User: The target is ClpS, the ATP-dependent Clp protease adapter protein, from Planctomycetota. What kind of site does it offer a 64-residue minibinder?

Target sequence: MASKSNAAVAEPEVATAAEPRQKRRQKPKRQPRYHVILWNDDDHTYSYVIQMMQKLFGHPQEKGFQIAEQVDKQGRAVCLTTTFEHAELKRDQIHAFGPDPGIPRCKGSMSATIEPETDVEN

Starting binder: GLKKEFDPVFFDLLKRFVEEYEKGPGAEEMIKRFLDMYENQKDLPPEYKELIEKARKIAKEIEQ

Predicted structure:
């Protein structure tokens, strides 16, 4: 029996198990946030990224250009930070956007991933 | 890396920056960044050449 962790018994800052108090009840009701990441490749154009950012995210062309620059120069860029389910939809939309018609060898969509926003600093 | 082919999306974007500059200062840096991207591209379609040349004139005026 964990009971003995009765540690409780222990002097501990058993805090941990002491009261599995519903810390949740006391926490703000903020949802975790997730980044939708667009990854660099060699088979898509700046124009493709700009159009995709506008159509899928509503980003103005200037922001789409900045995102394309980040992808090209830094290897990746954050397209949006949002809830997990919304991020999943956006990742899937990027994966379904299709090949770049301006690049004959292009086989399909660009790659996107989701990563959690770090909460370490909280 | 991403390819930087000049196409209708880039044409529209540069046109917007030039129009913004004509209304007042503010677009100069974006015009310069666009020109820098195309510095090594010499084979532009004729319909875009006039816009590019207009943008270059603006960039030169800004330096004065």
């Amino acid at each position: 029996m964990a009971s003995k962790s009765n540690a409780a018994v222990a002097e501990p800052e058993v805090a941990t198990a002491a009261e599995p108090r519903q810390k949740r009840r006391q926490k703000p009701k903020r949802q975790p946030r997730y980044h939708v990441i667009l990854w660099n490749d060699d088979d898509h154009t700046y124009s493709y990224v700009i159009q995709m950012m506008q159509k899928l995210f509503g980003h103005p062309q200037e922001k789409g250009f900045q995102i394309a620059e980040q992808v090209d120069k830094q290897g990746r860029a954050v397209c949006l930070t949002t809830t997990f389910e919304h991020a999943e939809l956006k990742r899937d939309q990027i994966h379904a956007f299709g090949p770049d018609p301006g690049i004959p060898r292009c086989k399909g969509s660009m790659s996107a991933t989701i990563e959690p926003e770090t909460d370490v600093e909280n | 890396g991403l390819k930087k082919e000049f196409d209708p999306v880039f044409f529209d974007l540069l046109k917007r920056f030039v129009e913004e500059y004509e209304k007042g200062p503010g677009a100069e840096e974006m015009i310069k960044r666009f020109l820098d991207m195309y510095e090594n591209q010499k084979d532009l379609p004729p319909e875009y050449k006039e816009l590019i040349e207009k943008a270059r004139k603006i960039a030169k005026e800004i330096e004065q």

Reply: The site spans helices and neighbouring loops, mixing aromatic and aliphatic side chains with polar and charged ones. Every structure and binding outcome here is a prediction, with no experimental measurement behind it. Each mutant is compared with the parent sequence, meaning the best design so far.

User: Rate the binder mutations Leu2 to Phe, Val9 to Leu and Phe10 to Arg, together, as positive, negative or null for affinity.

Reply: Negative, by prediction. Position 2 is in the opening loop, and the others are in the first helix. Neither design has a reliable placement on the target, so contacts cannot explain the drop.

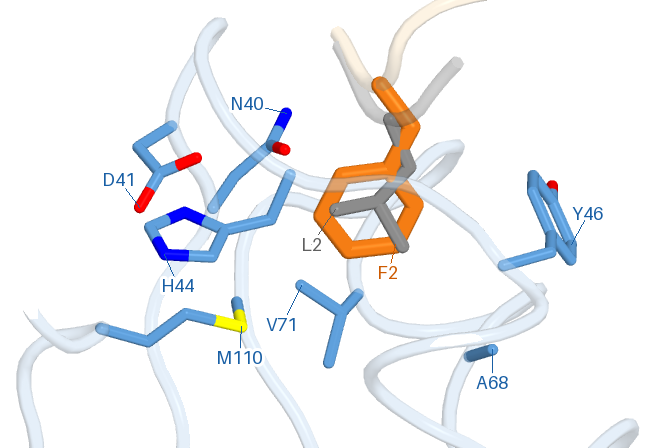
Leu2 to Phe, with the old side chain gray, the new one orange, and target residues, including His44, Tyr46 and Val71, blue. In every panel, a dashed line is a polar contact in that particular model; some don't hold up in repeat predictions, and the text doesn't count them.

User: Is Gly24 to Ile likely to make the binder stickier?

Reply: No, predicted binding is about unchanged. This residue lies in the loop between the helices, and the binding pose is uncertain with either side chain. The parent sequence stays.

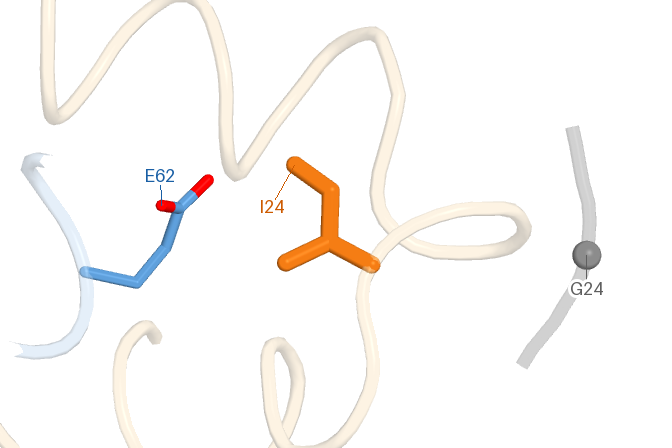
Gly24 to Ile near target Glu62, with the old binder laid onto the new pose.

User: In what direction, if any, would Asp7 to Trp with Phe34 to Ile move binding?

Reply: Downward, in the prediction. A small loop acid becomes a bulky aromatic, and the second helix loses a ring. With no dependable pose before or after, the cause remains open, and neither mutation is kept.

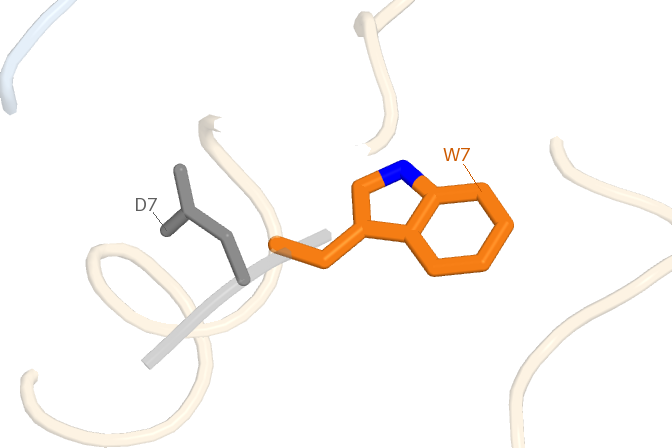
Asp7 to Trp, with the old binder laid onto the new pose and no target residue close enough to draw.

User: How does Arg16 to Asn rate for affinity?

Reply: Positive, as computed. The binder now has a credible pose, in which Asn16, on the first helix, hydrogen bonds to target Gln61. A short neutral amide may suit that spot better than a long, charged arginine. This mutant becomes the parent sequence.

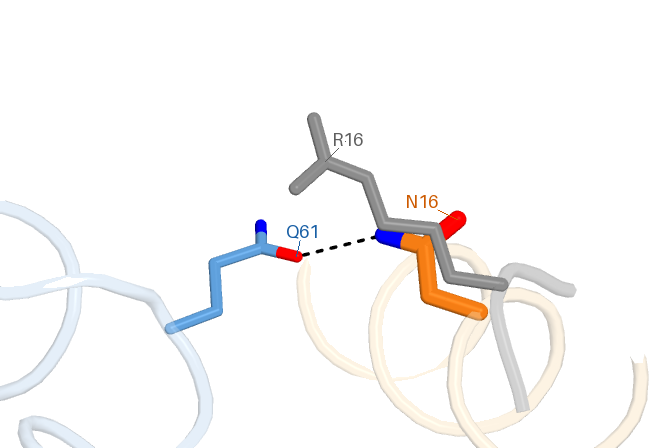
Arg16 to Asn beside target Gln61.

User: Are Glu5 to Ile and Phe10 to Leu likely to make it stickier?

Reply: Yes, the pair is predicted to be stickier. In the opening loop, Glu5 only grazes target Thr45 and Gly102, whereas Ile5 rests against Thr45. Leu10 keeps the phenylalanine's contacts with target Tyr46 and Ile50 and adds Ser47 and Phe65, although binder Phe17 loses touch with Phe65. The aliphatic side chains may fit more snugly, but neither can be credited alone. Both carry forward.

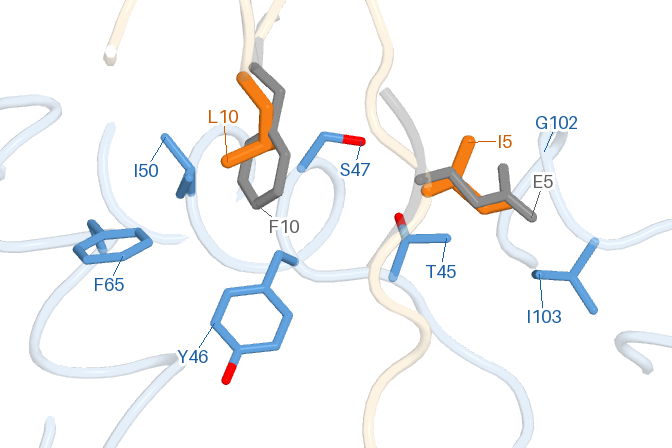
Phe10 to Leu and Glu5 to Ile among target residues including Thr45, Tyr46, Ile50 and Phe65.

User: On this parent sequence, which way would Gly24 to Ile move binding?

Reply: Upward, by prediction, so it is kept. Neither residue holds a steady contact with the target, leaving the gain unexplained by the interface. Isoleucine might restrict the flexible loop in a way that helps only once the binder is well seated, which would fit its earlier lack of effect.

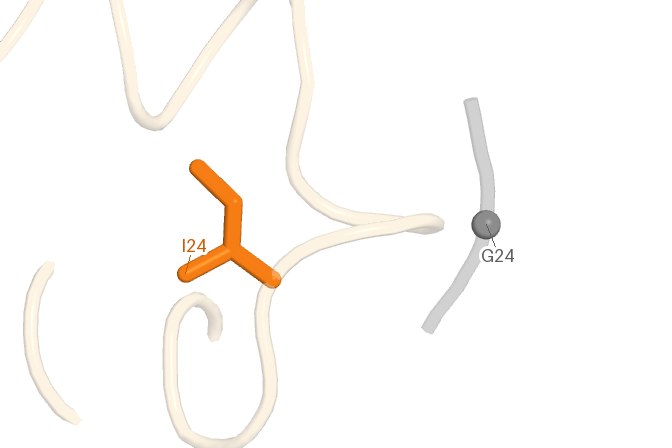
Gly24 to Ile, with the old binder overlaid on the new pose and no target residue near enough to show.

User: Rate Lys3 to Thr as positive, negative or null.

Reply: Negative for predicted affinity. Both loop residues form backbone hydrogen bonds with target His44 and Tyr46 and lie against Thr45 and Ile103. Threonine removes a positive charge near target Arg105, and binder Arg33 is no longer close to target Lys73. Less repulsion would ordinarily help, so the contacts do not account for the loss. Lys3 stays.

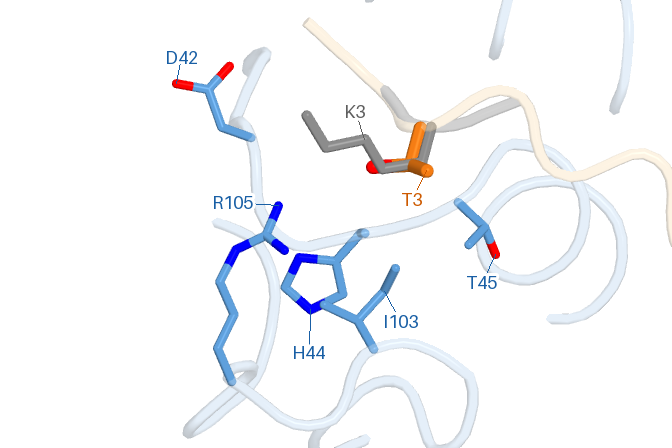
Lys3 to Thr with target Asp42, His44, Thr45, Ile103 and Arg105.

User: Is Asp7 to Ala likely to make the binder stickier?

Reply: No, it is expected to be far less sticky. Asp7, just ahead of the first helix, hydrogen bonds to target Ser47. Alanine's methyl group cannot do that, and the mutant has no reliable pose. The bond plausibly helps position the helix, and Asp7 remains.

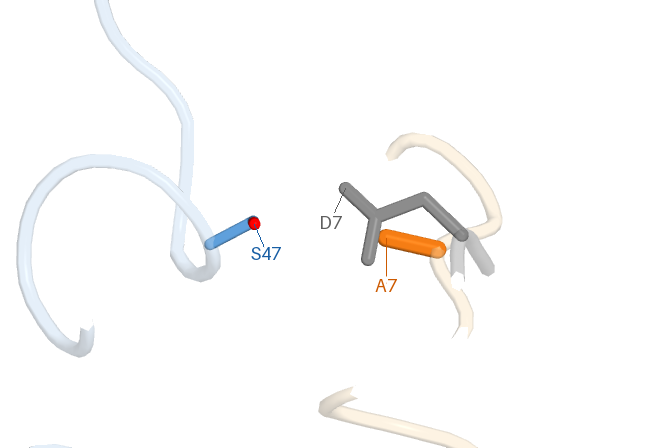
Asp7 to Ala beside target Ser47.

User: In what direction would Leu2 to Arg move binding?

Reply: Sharply downward, as modelled. Leu2 nestles among target His44, Tyr46, Val49, Ala68, Val71 and Asp72, while its backbone hydrogen bonds to Asp41 and Asp72. With arginine, the placement becomes uncertain. Despite the nearby acids, burying a charge in this largely nonpolar pocket is probably too costly. Leucine is retained.

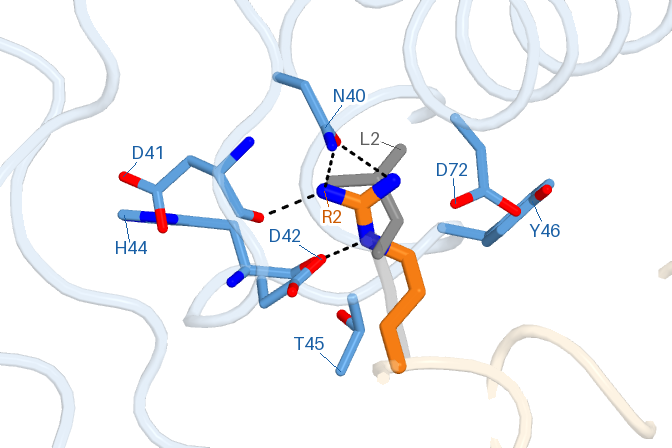
Leu2 to Arg with target residues including Asp41, His44, Tyr46 and Asp72.

User: What is the rating for Leu13 to Phe?

Reply: Negative, in computed affinity. From the first helix, Leu13 touches target Gln61 and Phe65. Phenylalanine keeps both and reaches Glu62, but binder Leu10 loses its packing against target Tyr46 and Phe65. The larger ring seems to gain contact at a neighbour's expense, and the parent sequence stands.

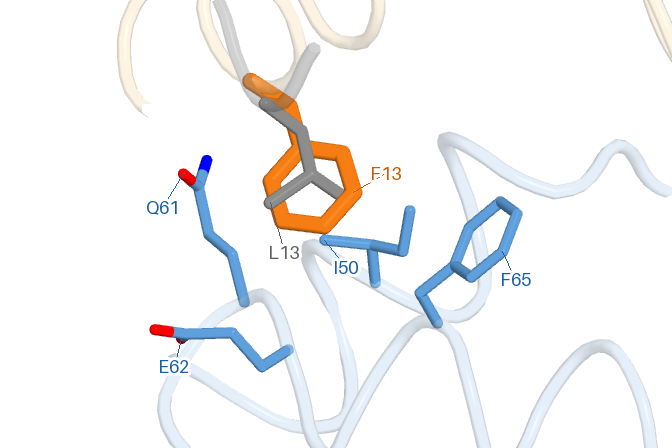
Leu13 to Phe among target Ile50, Gln61, Glu62 and Phe65.

User: Would Gly1 to Ser, Phe17 to Leu and Arg33 to Ile together make it stickier?

Reply: Yes, far stickier by prediction. At the chain's tip, Ser1 keeps glycine's backbone hydrogen bond to target Asp42 and adds one to the backbone of Asp41. On the first helix, Leu17 only brushes target Glu62, which Phe17 leans on. On the second, Ile33 gives up arginine's salt bridge with target Glu69 but still packs there, reaches Phe65, and removes a positive charge near Lys73.

Elsewhere, binder Asn16 gains a hydrogen bond to target Glu62, binder Met30 settles against that same residue, and binder Lys4 comes near the like charge of target Lys73. Better nonpolar cover for Phe65 may contribute, though the mutations' effects cannot be separated. All three enter the parent sequence.

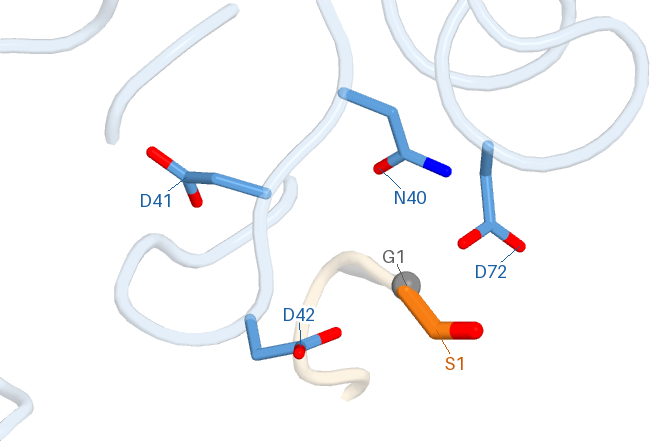
Gly1 to Ser with target Asn40, Asp41, Asp42 and Asp72.

User: Which way, if any, would Ser1 to Arg move binding?

Reply: Predicted binding stays about where it is. Arginine makes the same hydrogen bonds to target Asp41 and Asp42. These use the binder's backbone, which may be why the side chain matters little. Ser1 stays.

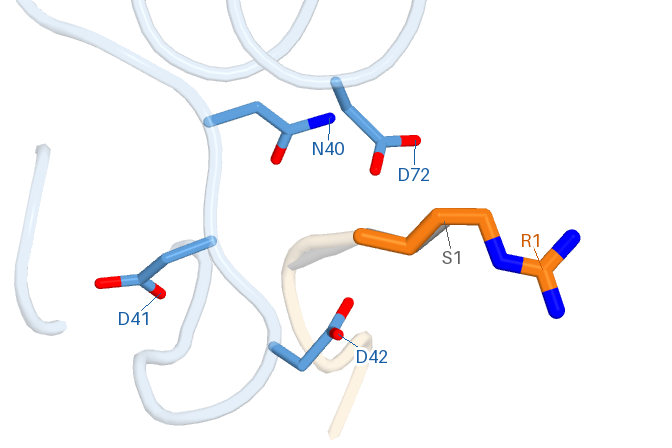
Ser1 to Arg with target Asn40, Asp41, Asp42 and Asp72.

User: Rate Ile33 to Val for affinity.

Reply: Essentially null, as computed. Valine is a carbon smaller but still meets target Phe65 and Glu69, so either branched side chain appears sufficient. The parent sequence keeps Ile33.

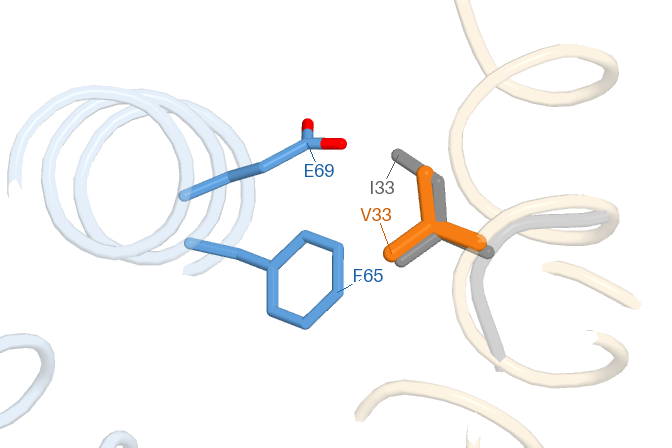
Ile33 to Val beside target Phe65 and Glu69.

User: Is Met37 to Ile likely to make it stickier?

Reply: No, little change is expected. Met37, on the second helix, lies against target Tyr46, and isoleucine touches Phe65 too. Binder Lys3 gains packing with target His44, binder Leu10 with Ser47 and Ile50, and binder Lys4 is no longer near target Lys73. However, binder Met30 loses its contact with Phe65. These shifts may cancel out, and Met37 remains.

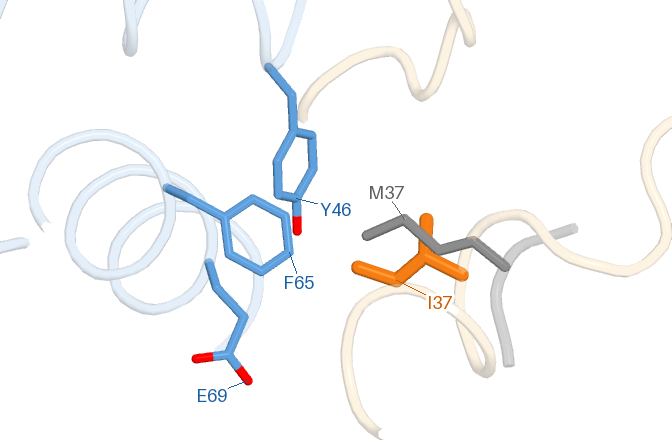
Met37 to Ile with target Tyr46, Phe65 and Glu69.

User: In what direction would Leu13 to Glu with Phe34 to Asp move binding?

Reply: Steeply downward, by prediction. Leu13 contacts target Gln61, Glu62 and Phe65, and Phe34 also meets Phe65. The mutant has no trustworthy pose. Acids probably make poor partners for that ring, especially near a negative Glu62, though either mutation could dominate. Neither is kept.

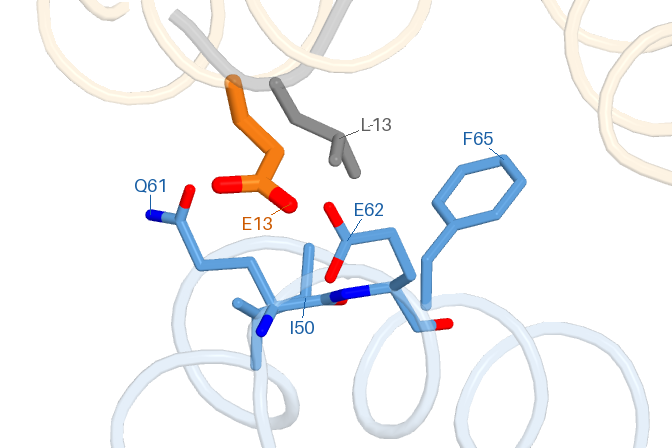
Leu13 to Glu near target Ile50, Gln61, Glu62 and Phe65, with the mutant laid onto the earlier design's pose.

User: Is Phe34 to Tyr positive, negative or null?

Reply: Negative for modelled affinity. Tyrosine still touches target Phe65, but binder Leu10 exchanges target Tyr46 and Phe65 for Ser47, and binder Leu2 loses its backbone bond with target Asp41. Accommodating the added hydroxyl may shift the binder. Phe34 stays.

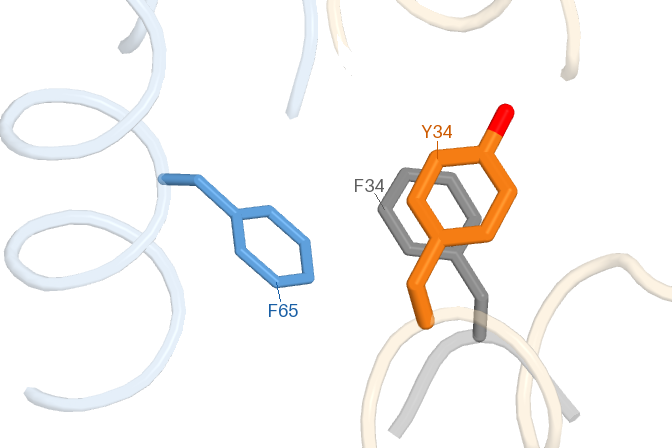
Phe34 to Tyr beside target Phe65.

User: Are Leu13 to Ser and Phe34 to Trp likely to make it stickier?

Reply: No, the prediction is far less sticky. Both original residues press against target Phe65, and the mutant cannot be placed reliably. Small, polar serine may leave a gap while tryptophan crowds its surroundings, but their shares are unknown. Neither carries forward.

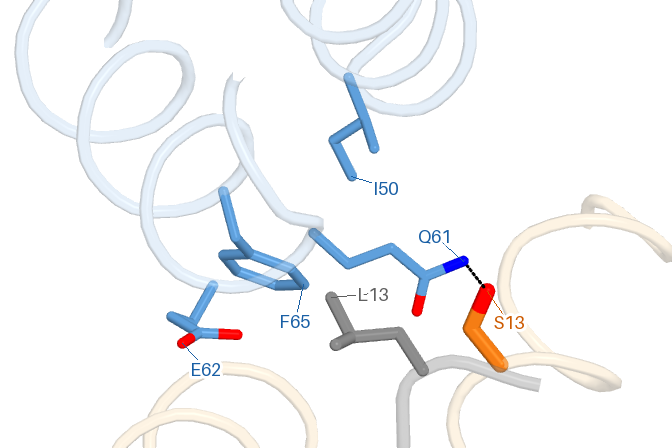
Leu13 to Ser with target Ile50, Gln61, Glu62 and Phe65.

User: Which design is best overall?

Reply: The one combining Gly1 to Ser, Glu5 to Ile, Phe10 to Leu, Arg16 to Asn, Phe17 to Leu, Gly24 to Ile and Arg33 to Ile. Its predicted binding is far better than the starting binder's, and its interface is modelled with confidence.

Final binder: SLKKIFDPVLFDLLKNLVEEYEKIPGAEEMIKIFLDMYENQKDLPPEYKELIEKARKIAKEIEQ

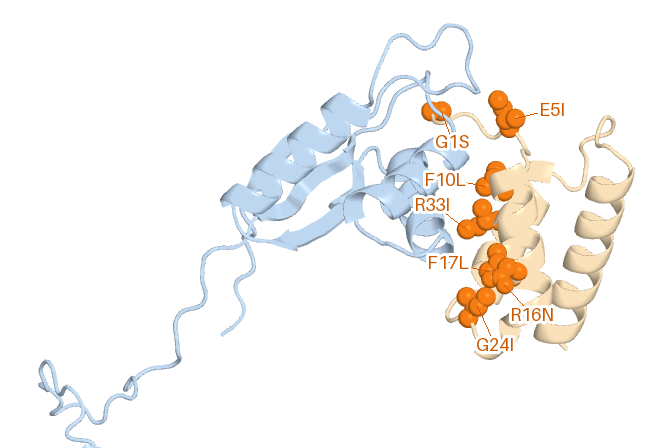
The whole final complex, with the target pale blue, the binder pale orange, and side chains that differ from the start as orange spheres.

User: What does this target want from a binder?

Reply: The predictions favor an opening loop whose backbone pairs with target Asp41, His44 and Tyr46. Along it, binder Leu2 fills a nonpolar pocket, Lys4 forms a salt bridge with target Asp72, Ile5 rests on target Thr45, and Asp7 hydrogen bonds to target Ser47.

They also favor nonpolar side chains around target Tyr46 and Phe65, supplied by binder Leu10, Leu13, Met30, Ile33, Phe34 and Met37. Beside that patch, the small amide of Asn16 and the branched Ile24 both meet target Glu62 in the final model.

There is room for arginine at binder position 1, valine at 33 and isoleucine at 37. The predictions argue against arginine at 2 or 16, threonine at 3, and losing Asp7. At 13 and 34 they favor keeping leucine and phenylalanine, and avoiding bulkier, polar or charged replacements.